Improving a minibinder against a DUF5667 protein

The target is a DUF5667 domain-containing protein from Candidatus Uhrbacteria, possibly a single domain of it: MGSESKSGGSPETTETPEAGPQQPKSPDLSRAIIREADPVTSMLNMMDSIAKESARVQKALEAEETKAVIWSGDTAEQKKQQTKKKQRQAELGAQFDALQGQAEILNEVKNEVLKGRSVQEVITEFRTDAEKSVEEAQEKLVEIYSDFAKEKITEAGKGSRIAEVVGPAQEAEKRRDFLLKMEKELPAGE

The starting binder has 64 residues: NLKSIIKWLERLIKRLQKKIKYLEEEIDDDDDDDDDEEEIKKLKKKYKILSEILEDMKEEFKED

A model of the two together, with the target as the first chain:
Amino acid sequence: MGSESKSGGSPETTETPEAGPQQPKSPDLSRAIIREADPVTSMLNMMDSIAKESARVQKALEAEETKAVIWSGDTAEQKKQQTKKKQRQAELGAQFDALQGQAEILNEVKNEVLKGRSVQEVITEFRTDAEKSVEEAQEKLVEIYSDFAKEKITEAGKGSRIAEVVGPAQEAEKRRDFLLKMEKELPAGE
Amino acid sequence: NLKSIIKWLERLIKRLQKKIKYLEEEIDDDDDDDDDEEEIKKLKKKYKILSEILEDMKEEFKED
Repeated sequence: MGSESKSGGSPETTETPEAGPQQPKSPDLSRAIIREADPVTSMLNMMDSIAKESARVQKALEAEETKAVIWSGDTAEQKKQQTKKKQRQAELGAQFDALQGQAEILNEVKNEVLKGRSVQEVITEFRTDAEKSVEEAQEKLVEIYSDFAKEKITEAGKGSRIAEVVGPAQEAEKRRDFLLKMEKELPAGE
Repeated sequence: NLKSIIKWLERLIKRLQKKIKYLEEEIDDDDDDDDDEEEIKKLKKKYKILSEILEDMKEEFKED
């Protein structure tokens, strides 16, 4: 398969092996799909995977906290190693916080599903709401700069208001992104 | 921090630009709809203002 020509030359190929000798019979292909068709079970498995990954990250953080920085080098090397340790701790902390946020989102979805709503309906609603929050932050930023340009607020006031908008908007963006991933990964169901 | 905010705003502007382009392509496919044209106009105004905000923040980051 060269990269010179797409499938446009011959859309059909007679070269397909007849069914590959080890493939299951046709009805068995349906069963493989069916085992992934339950969105509630898939969501619960994802919640379990997130909990396990959270525990792994927490253990890695504890391991970093107990590591001694034992160096016989000069002070610059000791400082470099401490900086690397702090960077690893910060990365692990951010991972843990992200996993906790994802677990909270899934627990919220589970609570709605327990009220009789479908998993996909709830996830789509939550994702849409998060997208709306990000769009509202755009409108607030425009308003802040308009107020600054009209001299209704000071430069310090502009900076303070921007900080108040961006934090929640970044959280809404993370929420949207996770829910988009869930929409893609969860099977279609009722 | 200001660097984080600049990155966030860059992503936001990119998504907005994609939405504007998508909507412009839909208008080319059928008769004009006053609501769609007004929405595109609003989005373009927002894009311009947010781009100005981004440039202002980039200048603040370099001055400090």

The site lies on target helices between Val134 and Asp177, where hydrophobic, polar and charged side chains mix. The binder has two helices linked by an acidic stretch, and at first it has no reliable pose on the target. Nothing here is measured in a lab: every structure and outcome is computed. Each design is made from, and compared with, the best one so far, called the baseline.

Design 1. The predicted outcome of L12F and E60R for engagement of the target is a loss. One edit enlarges a hydrophobic side chain on the first helix, and the other reverses a charge on the second. Neither version docks reliably, so no contacts explain the drop. Both edits are discarded.

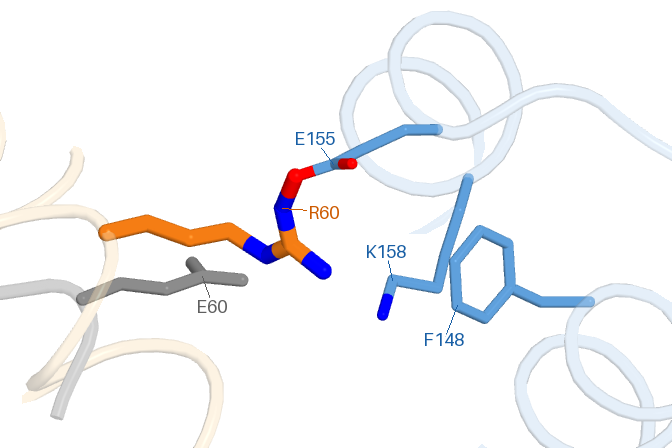
E60R near target Phe148, Glu155 and Lys158, with the old side chain gray, the new one orange and target residues blue. The close-ups each come from a single predicted structure, whose polar contacts are dashed; the text goes by what most predictions agree on, which may be fewer bonds.

Design 2. In silico, the W8F variant's affinity improves greatly over the baseline. A well-defined pose appears, with Phe8 on the first helix lying against target Val166, Ala169, Gln170 and Glu173. The smaller ring probably fits this patch more easily than tryptophan while still covering its nonpolar atoms. This design becomes the baseline.

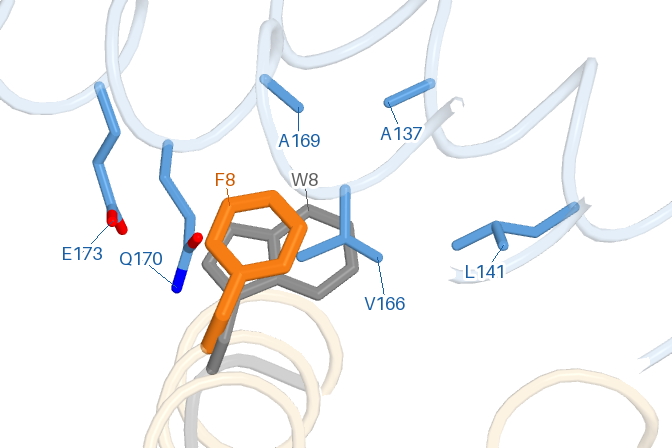
W8F beside target Val166, Ala169, Gln170 and Glu173.

Design 3. According to the prediction, K62A makes the binder no better or worse at holding the target. This position, near the end of the second helix, has no lasting target contact as lysine or alanine. The baseline stands.

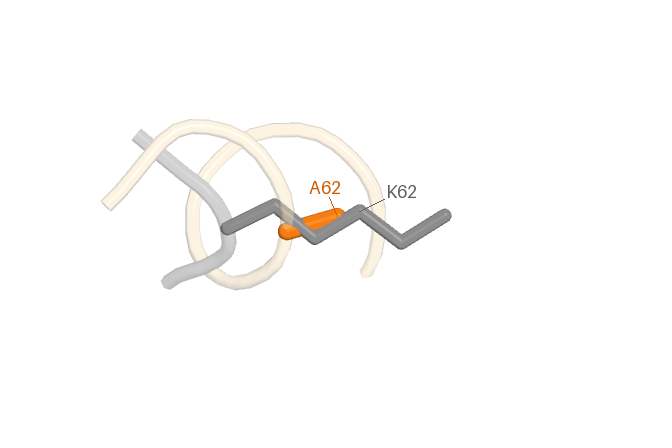
K62A, with no target residue close enough to draw.

Design 4. For I5V, F8A and R11K, the computed outcome is a large loss, with no dependable pose. In the baseline, Ile5 touches target Val166, Phe8 covers the neighboring patch, and Arg11 forms a salt bridge with target Glu173. Removing the ring is a plausible cause, but all three contact residues change at once. None of the edits is kept.

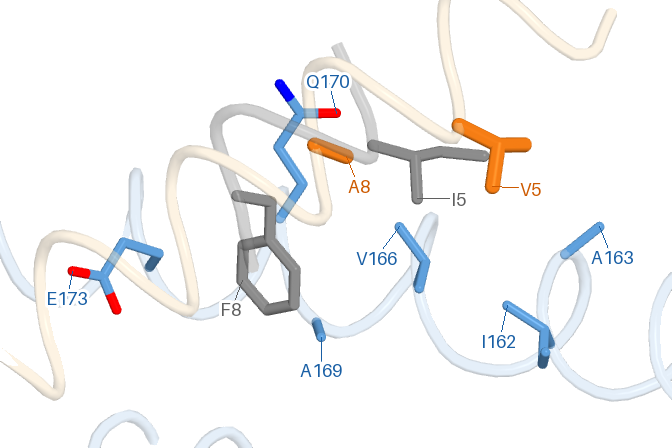
F8A and I5V near target Ile162, Val166, Ala169 and Glu173.

Design 5. With K19R and I49V, modelled affinity is on par with the baseline. Position 19 has no stable contact either way, and Val49 on the second helix meets target Val142 and Tyr145 just as isoleucine does. Binder Arg15 loses its salt bridge to target Glu173 with no evident net cost. The baseline is unchanged.

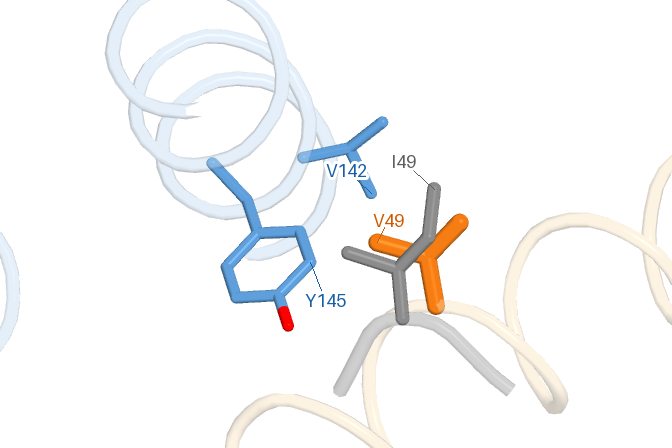
I49V beside target Val142 and Tyr145.

Design 6. The prediction is that K46A and I53F make the binder better at holding the target. On the second helix, Phe53 keeps isoleucine's contacts with target Leu141 and Tyr145 and also reaches Ile162. Ala46 gives up a salt bridge to target Glu139 and only grazes Gln138 and Val142. Elsewhere, binder Ile5 gains target Ile162, Leu16 gains Gln138, and Lys19 pairs with Glu135. Wider hydrophobic coverage may outweigh the lost charge pair, though neither edit is tested alone. Both carry forward.

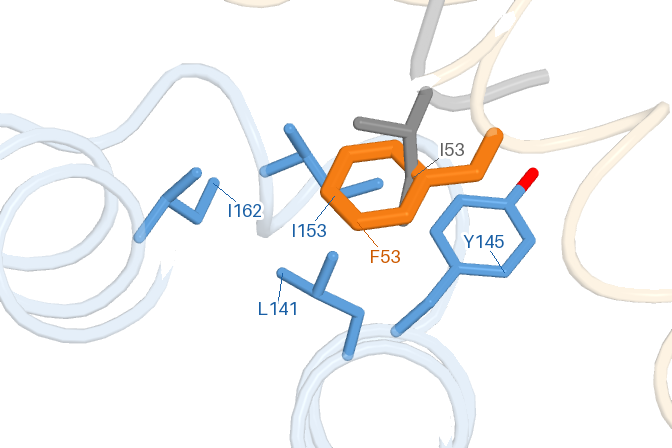
I53F beside target Leu141, Tyr145 and Ile162.

Design 7. The expected outcome of L12N, L16E and I49L is a large loss. Binder Leu12 and Leu16 both rest on target Gln138 in the baseline, and Ile49 on Val142 and Tyr145, but the variant has no settled pose. Making both leucines polar may weaken the helix's contact face, and Glu16 could be repelled by target Glu135. The edits are dropped.

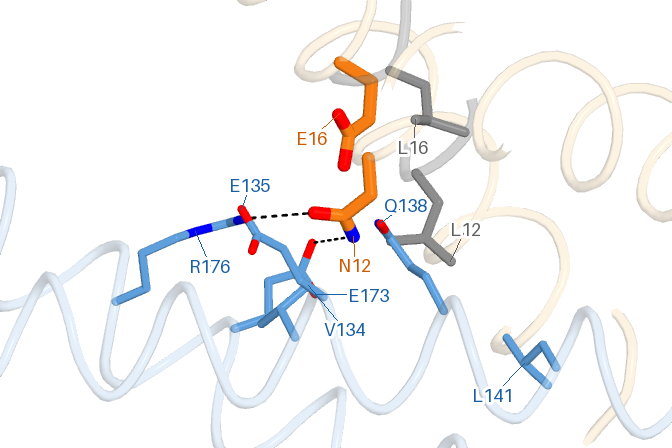
L12N and L16E near target Val134, Glu135 and Gln138.

Design 8. In silico, affinity with I5F and R11K declines relative to the baseline. Phe5 adds target Leu141 to its contacts with Ile162 and Val166, and Lys11 bridges to Asp177 as well as Glu173. However, binder Phe8 loses target Val166, and Leu12 loses Gln138. The added bulk may shift the first helix, so that local gains come at its neighbors' expense. Neither edit is retained.

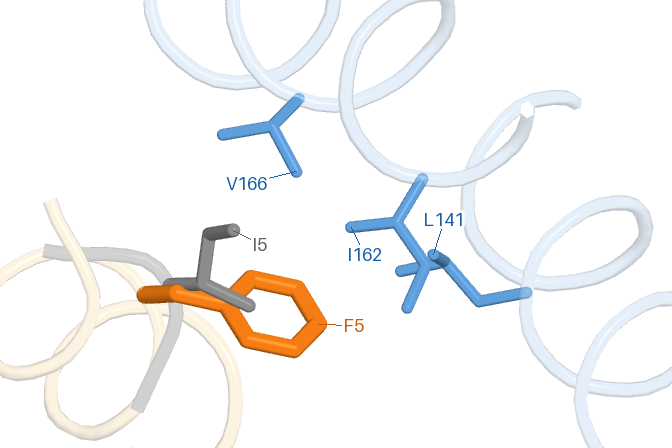
I5F beside target Leu141, Ile162 and Val166.

Design 9. According to the prediction, L9F, L12Q and I49V improve the binder's hold. Phe9 sits against target Leu141, which leucine only brushes. Gln12 keeps contact with target Gln138 and adds hydrogen bonds to it and Glu173, as suits an amide between polar partners. Val49 preserves the old contacts, while binder Arg15 gains packing on target Glu173 and Phe53 on Ile144. Positions 9 and 12 are the likelier contributors, but the credit cannot be divided. All three edits enter the baseline.

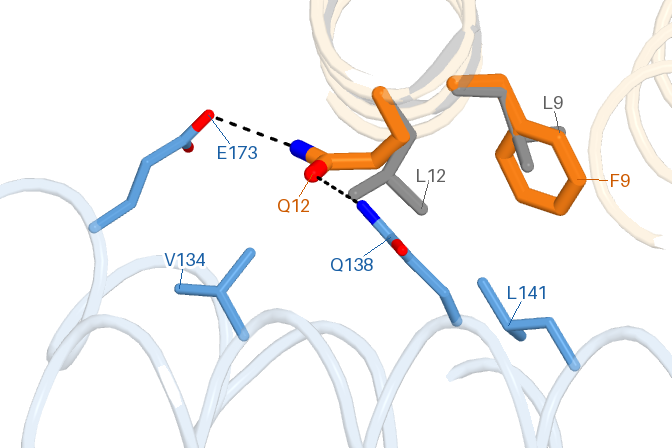
L12Q and L9F near target Gln138, Leu141 and Glu173.

Design 10. The modelled outcome of F8W and R15D is a loss. Trp8 covers much the same patch as phenylalanine and hydrogen bonds to target Glu173, so tryptophan can be accommodated in this background. Asp15 replaces a salt bridge to Glu173 with a nearby like charge, a plausible penalty. The second helix gains contacts, but binder Ile5, Arg11 and Gln12 each lose some packing. The baseline stays.

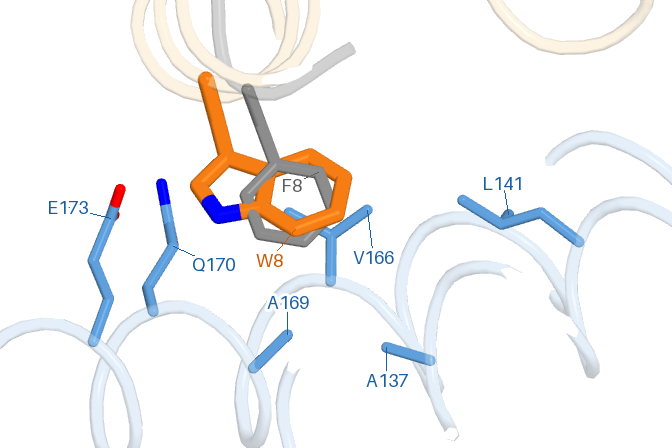
F8W beside target Leu141, Val166, Ala169, Gln170 and Glu173.

Design 11. With L50I and M57Y, computed affinity improves over the baseline. Ile50 keeps target Gln138 and Leu141 but lets go of Val142. Tyr57 reaches target Ile162, where methionine has no consistent contact. Binder Lys45 now meets target Val142 and Glu52 hydrogen bonds to Tyr145, while Ile5, Arg11 and Gln12 lose some packing. Those shifts also occur in design 10, so the new ring on Ile162 is a more attractive explanation, though unproven. Both edits carry forward.

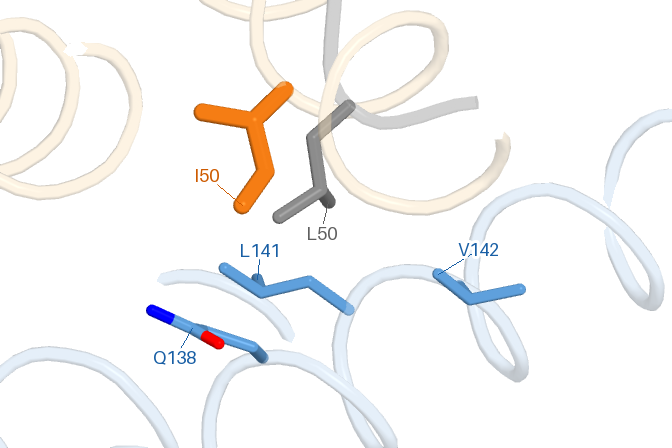
L50I beside target Gln138, Leu141 and Val142.

Design 12. F8V, L16F and E52F are predicted to make the binder much worse at holding the target. No reliable pose remains. The edits shrink binder Phe8, enlarge the residue against target Gln138, and remove Glu52's hydrogen bond to target Tyr145. Valine probably cannot span the ring's patch, but the other edits may contribute. All are discarded.

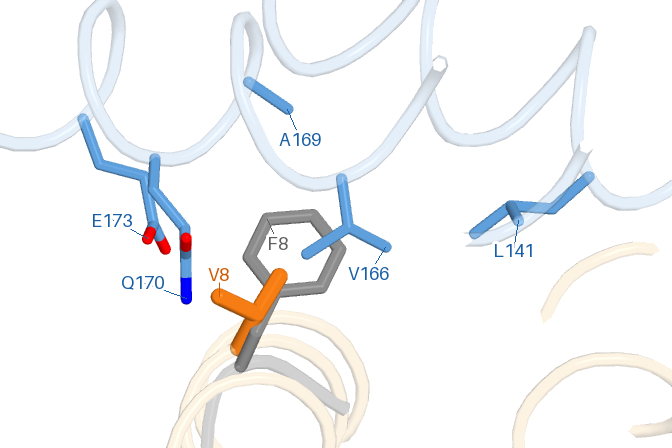
F8V overlaid on the baseline pose, near target Val166, Ala169, Gln170 and Glu173.

Design 13. For Q12L and R15L, the predicted outcome is a large loss, and the pose dissolves. Leucines can supply neither Gln12's hydrogen bonds to target Gln138 and Glu173 nor Arg15's salt bridge to Glu173. Earlier designs dock with Leu12 or without that bridge, so losing both polar partners together may be what matters. The baseline keeps them.

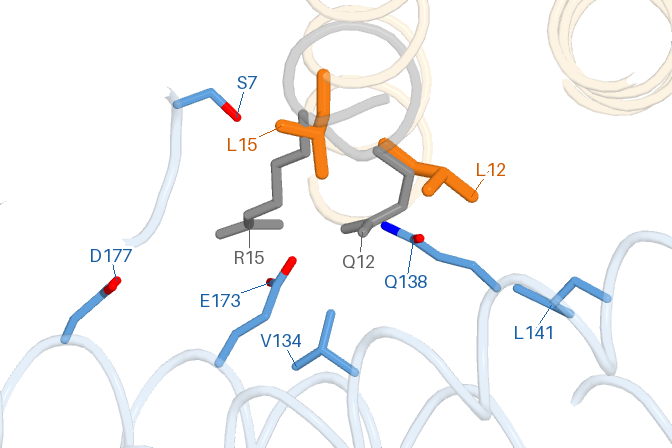
Q12L and R15L near target Gln138, Glu173 and Asp177.

Design 14. In silico, the variant with E52I and F53L matches the baseline in affinity. Ile52 loses the hydrogen bond to target Tyr145 but still lies against its ring. Leu53 loses Tyr145 while keeping target Leu141 and Ile162. Hydrophobic coverage seems sufficient here, without a strict need for the ring or the hydrogen bond. The edits are not adopted.

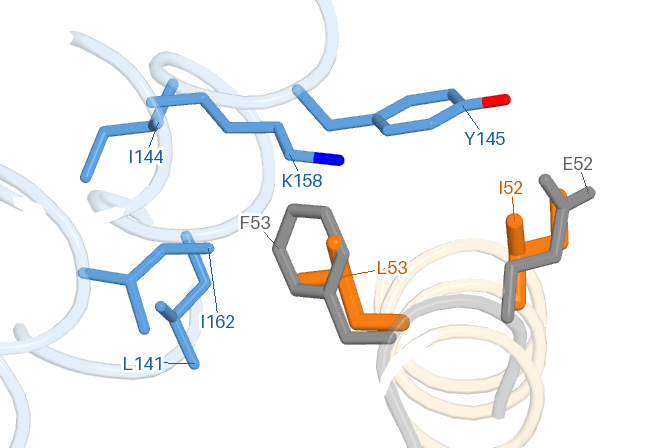
F53L and E52I near target Leu141, Tyr145 and Ile162.

Design 15. According to the prediction, F9N and K42Y greatly weaken the binder's hold, leaving no trustworthy pose. Asn9 puts a small polar group where phenylalanine covers target Leu141. Tyr42, on the second helix, removes lysine's salt bridge to target Glu139. Either could be costly, and both are dropped.

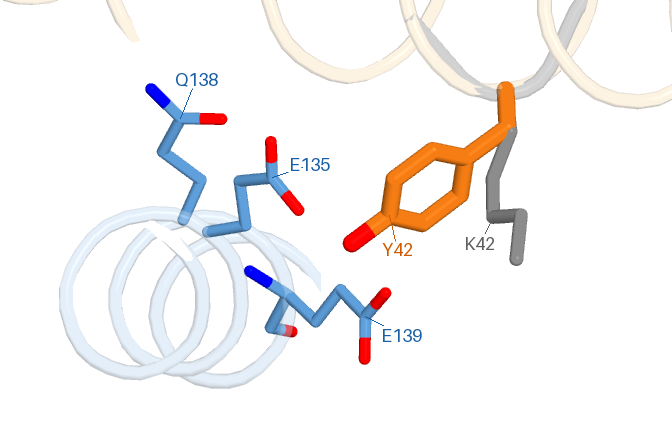
K42Y overlaid on the baseline pose, near target Glu135, Gln138 and Glu139.

Design 16. The computed outcome of F8S and K45S is a large loss, again without a defined pose. Serine is probably too short and polar to replace binder Phe8 over target Val166 and Ala169, or the long chain of Lys45 against target Val142. The baseline is unchanged.

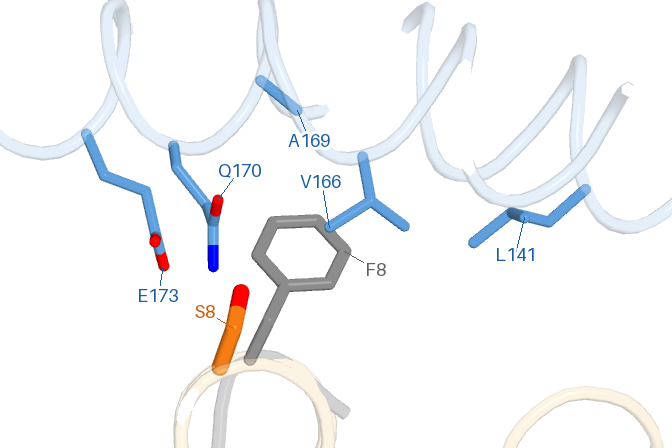
F8S overlaid on the baseline pose, near target Val166, Ala169, Gln170 and Glu173.

Design 17. With F8L, K19Y and K42Y, expected affinity falls far below the baseline, and the binder no longer docks reliably. Leu8 stays hydrophobic but lacks the flat ring, while the tyrosines remove salt bridges to target Glu135 and Glu139. With those charges gone too, this design cannot show whether leucine alone would serve. None of the edits is kept.

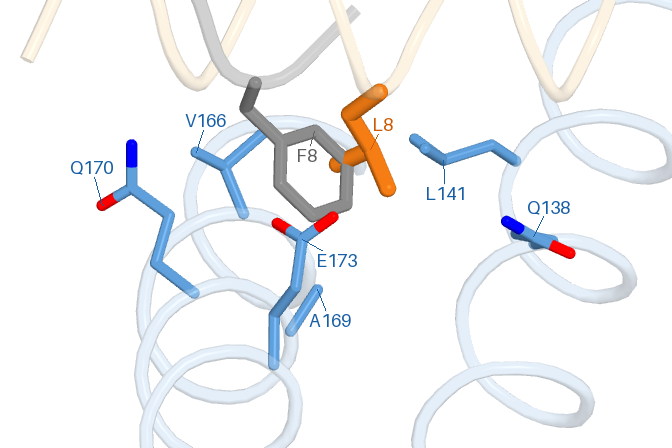
F8L near target Leu141, Val166, Ala169 and Glu173.

Design 18. The prediction is that R11Y and I50L make the binder much worse at holding the target. Tyr11 trades the salt bridge to target Glu173 for a hydrogen bond and packing, and binder Phe8 and Arg15 both lose packing against that glutamate. Leu50 keeps target Leu141 but loses Gln138. Since earlier baselines tolerate Leu50, disruption around Glu173 is the likelier cause. Both edits are discarded.

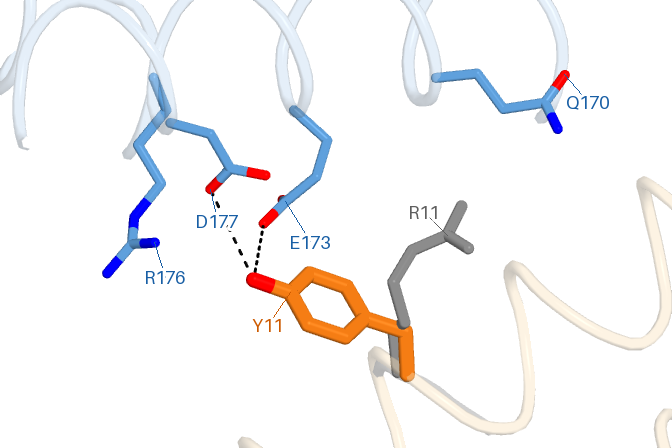
R11Y near target Gln170, Glu173, Arg176 and Asp177.

The best overall is design 11, which carries W8F, L9F, L12Q, K46A, I49V, L50I, I53F and M57Y. It has a well-defined modelled interface and is predicted to bind far better than the start: NLKSIIKFFERQIKRLQKKIKYLEEEIDDDDDDDDDEEEIKKLKKAYKVISEFLEDYKEEFKED

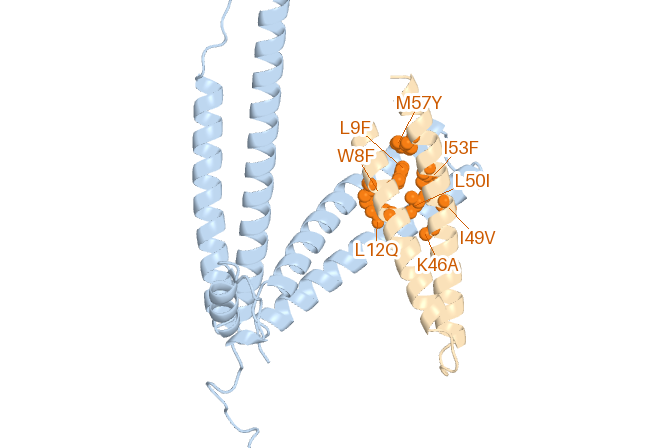
The whole final complex, with the target pale blue, the binder pale orange and side chains that differ from the start as orange spheres.

The predictions favor a binder that covers this target's hydrophobic residues and pairs with the polar ones around them. The clearest preference is for phenylalanine at binder position 8, over target Val166, Ala169, Gln170 and Glu173, the only gain traced to a single edit. Hydrophobic side chains at binder positions 5, 9, 49, 50, 53 and 57 cover target Leu141, Val142, Tyr145, Ile162 and Val166. The best design has rings at 9, 53 and 57, although leucine at 53 serves alongside Ile52.

Around that core, the predictions favor glutamine at binder position 12, linking target Gln138 and Glu173, leucine at 16 against Gln138, and positive charges facing the acids: Arg11 and Arg15 toward target Glu173, Lys19 toward Glu135, and Lys42 toward Glu139. They argue against shrinking position 8, adding bulk at 5, making 9 polar, placing acids at 15 or 16, and stripping away Glu173's polar partners. These cautions all come from combined edits, so each is less certain than the preference for Phe8.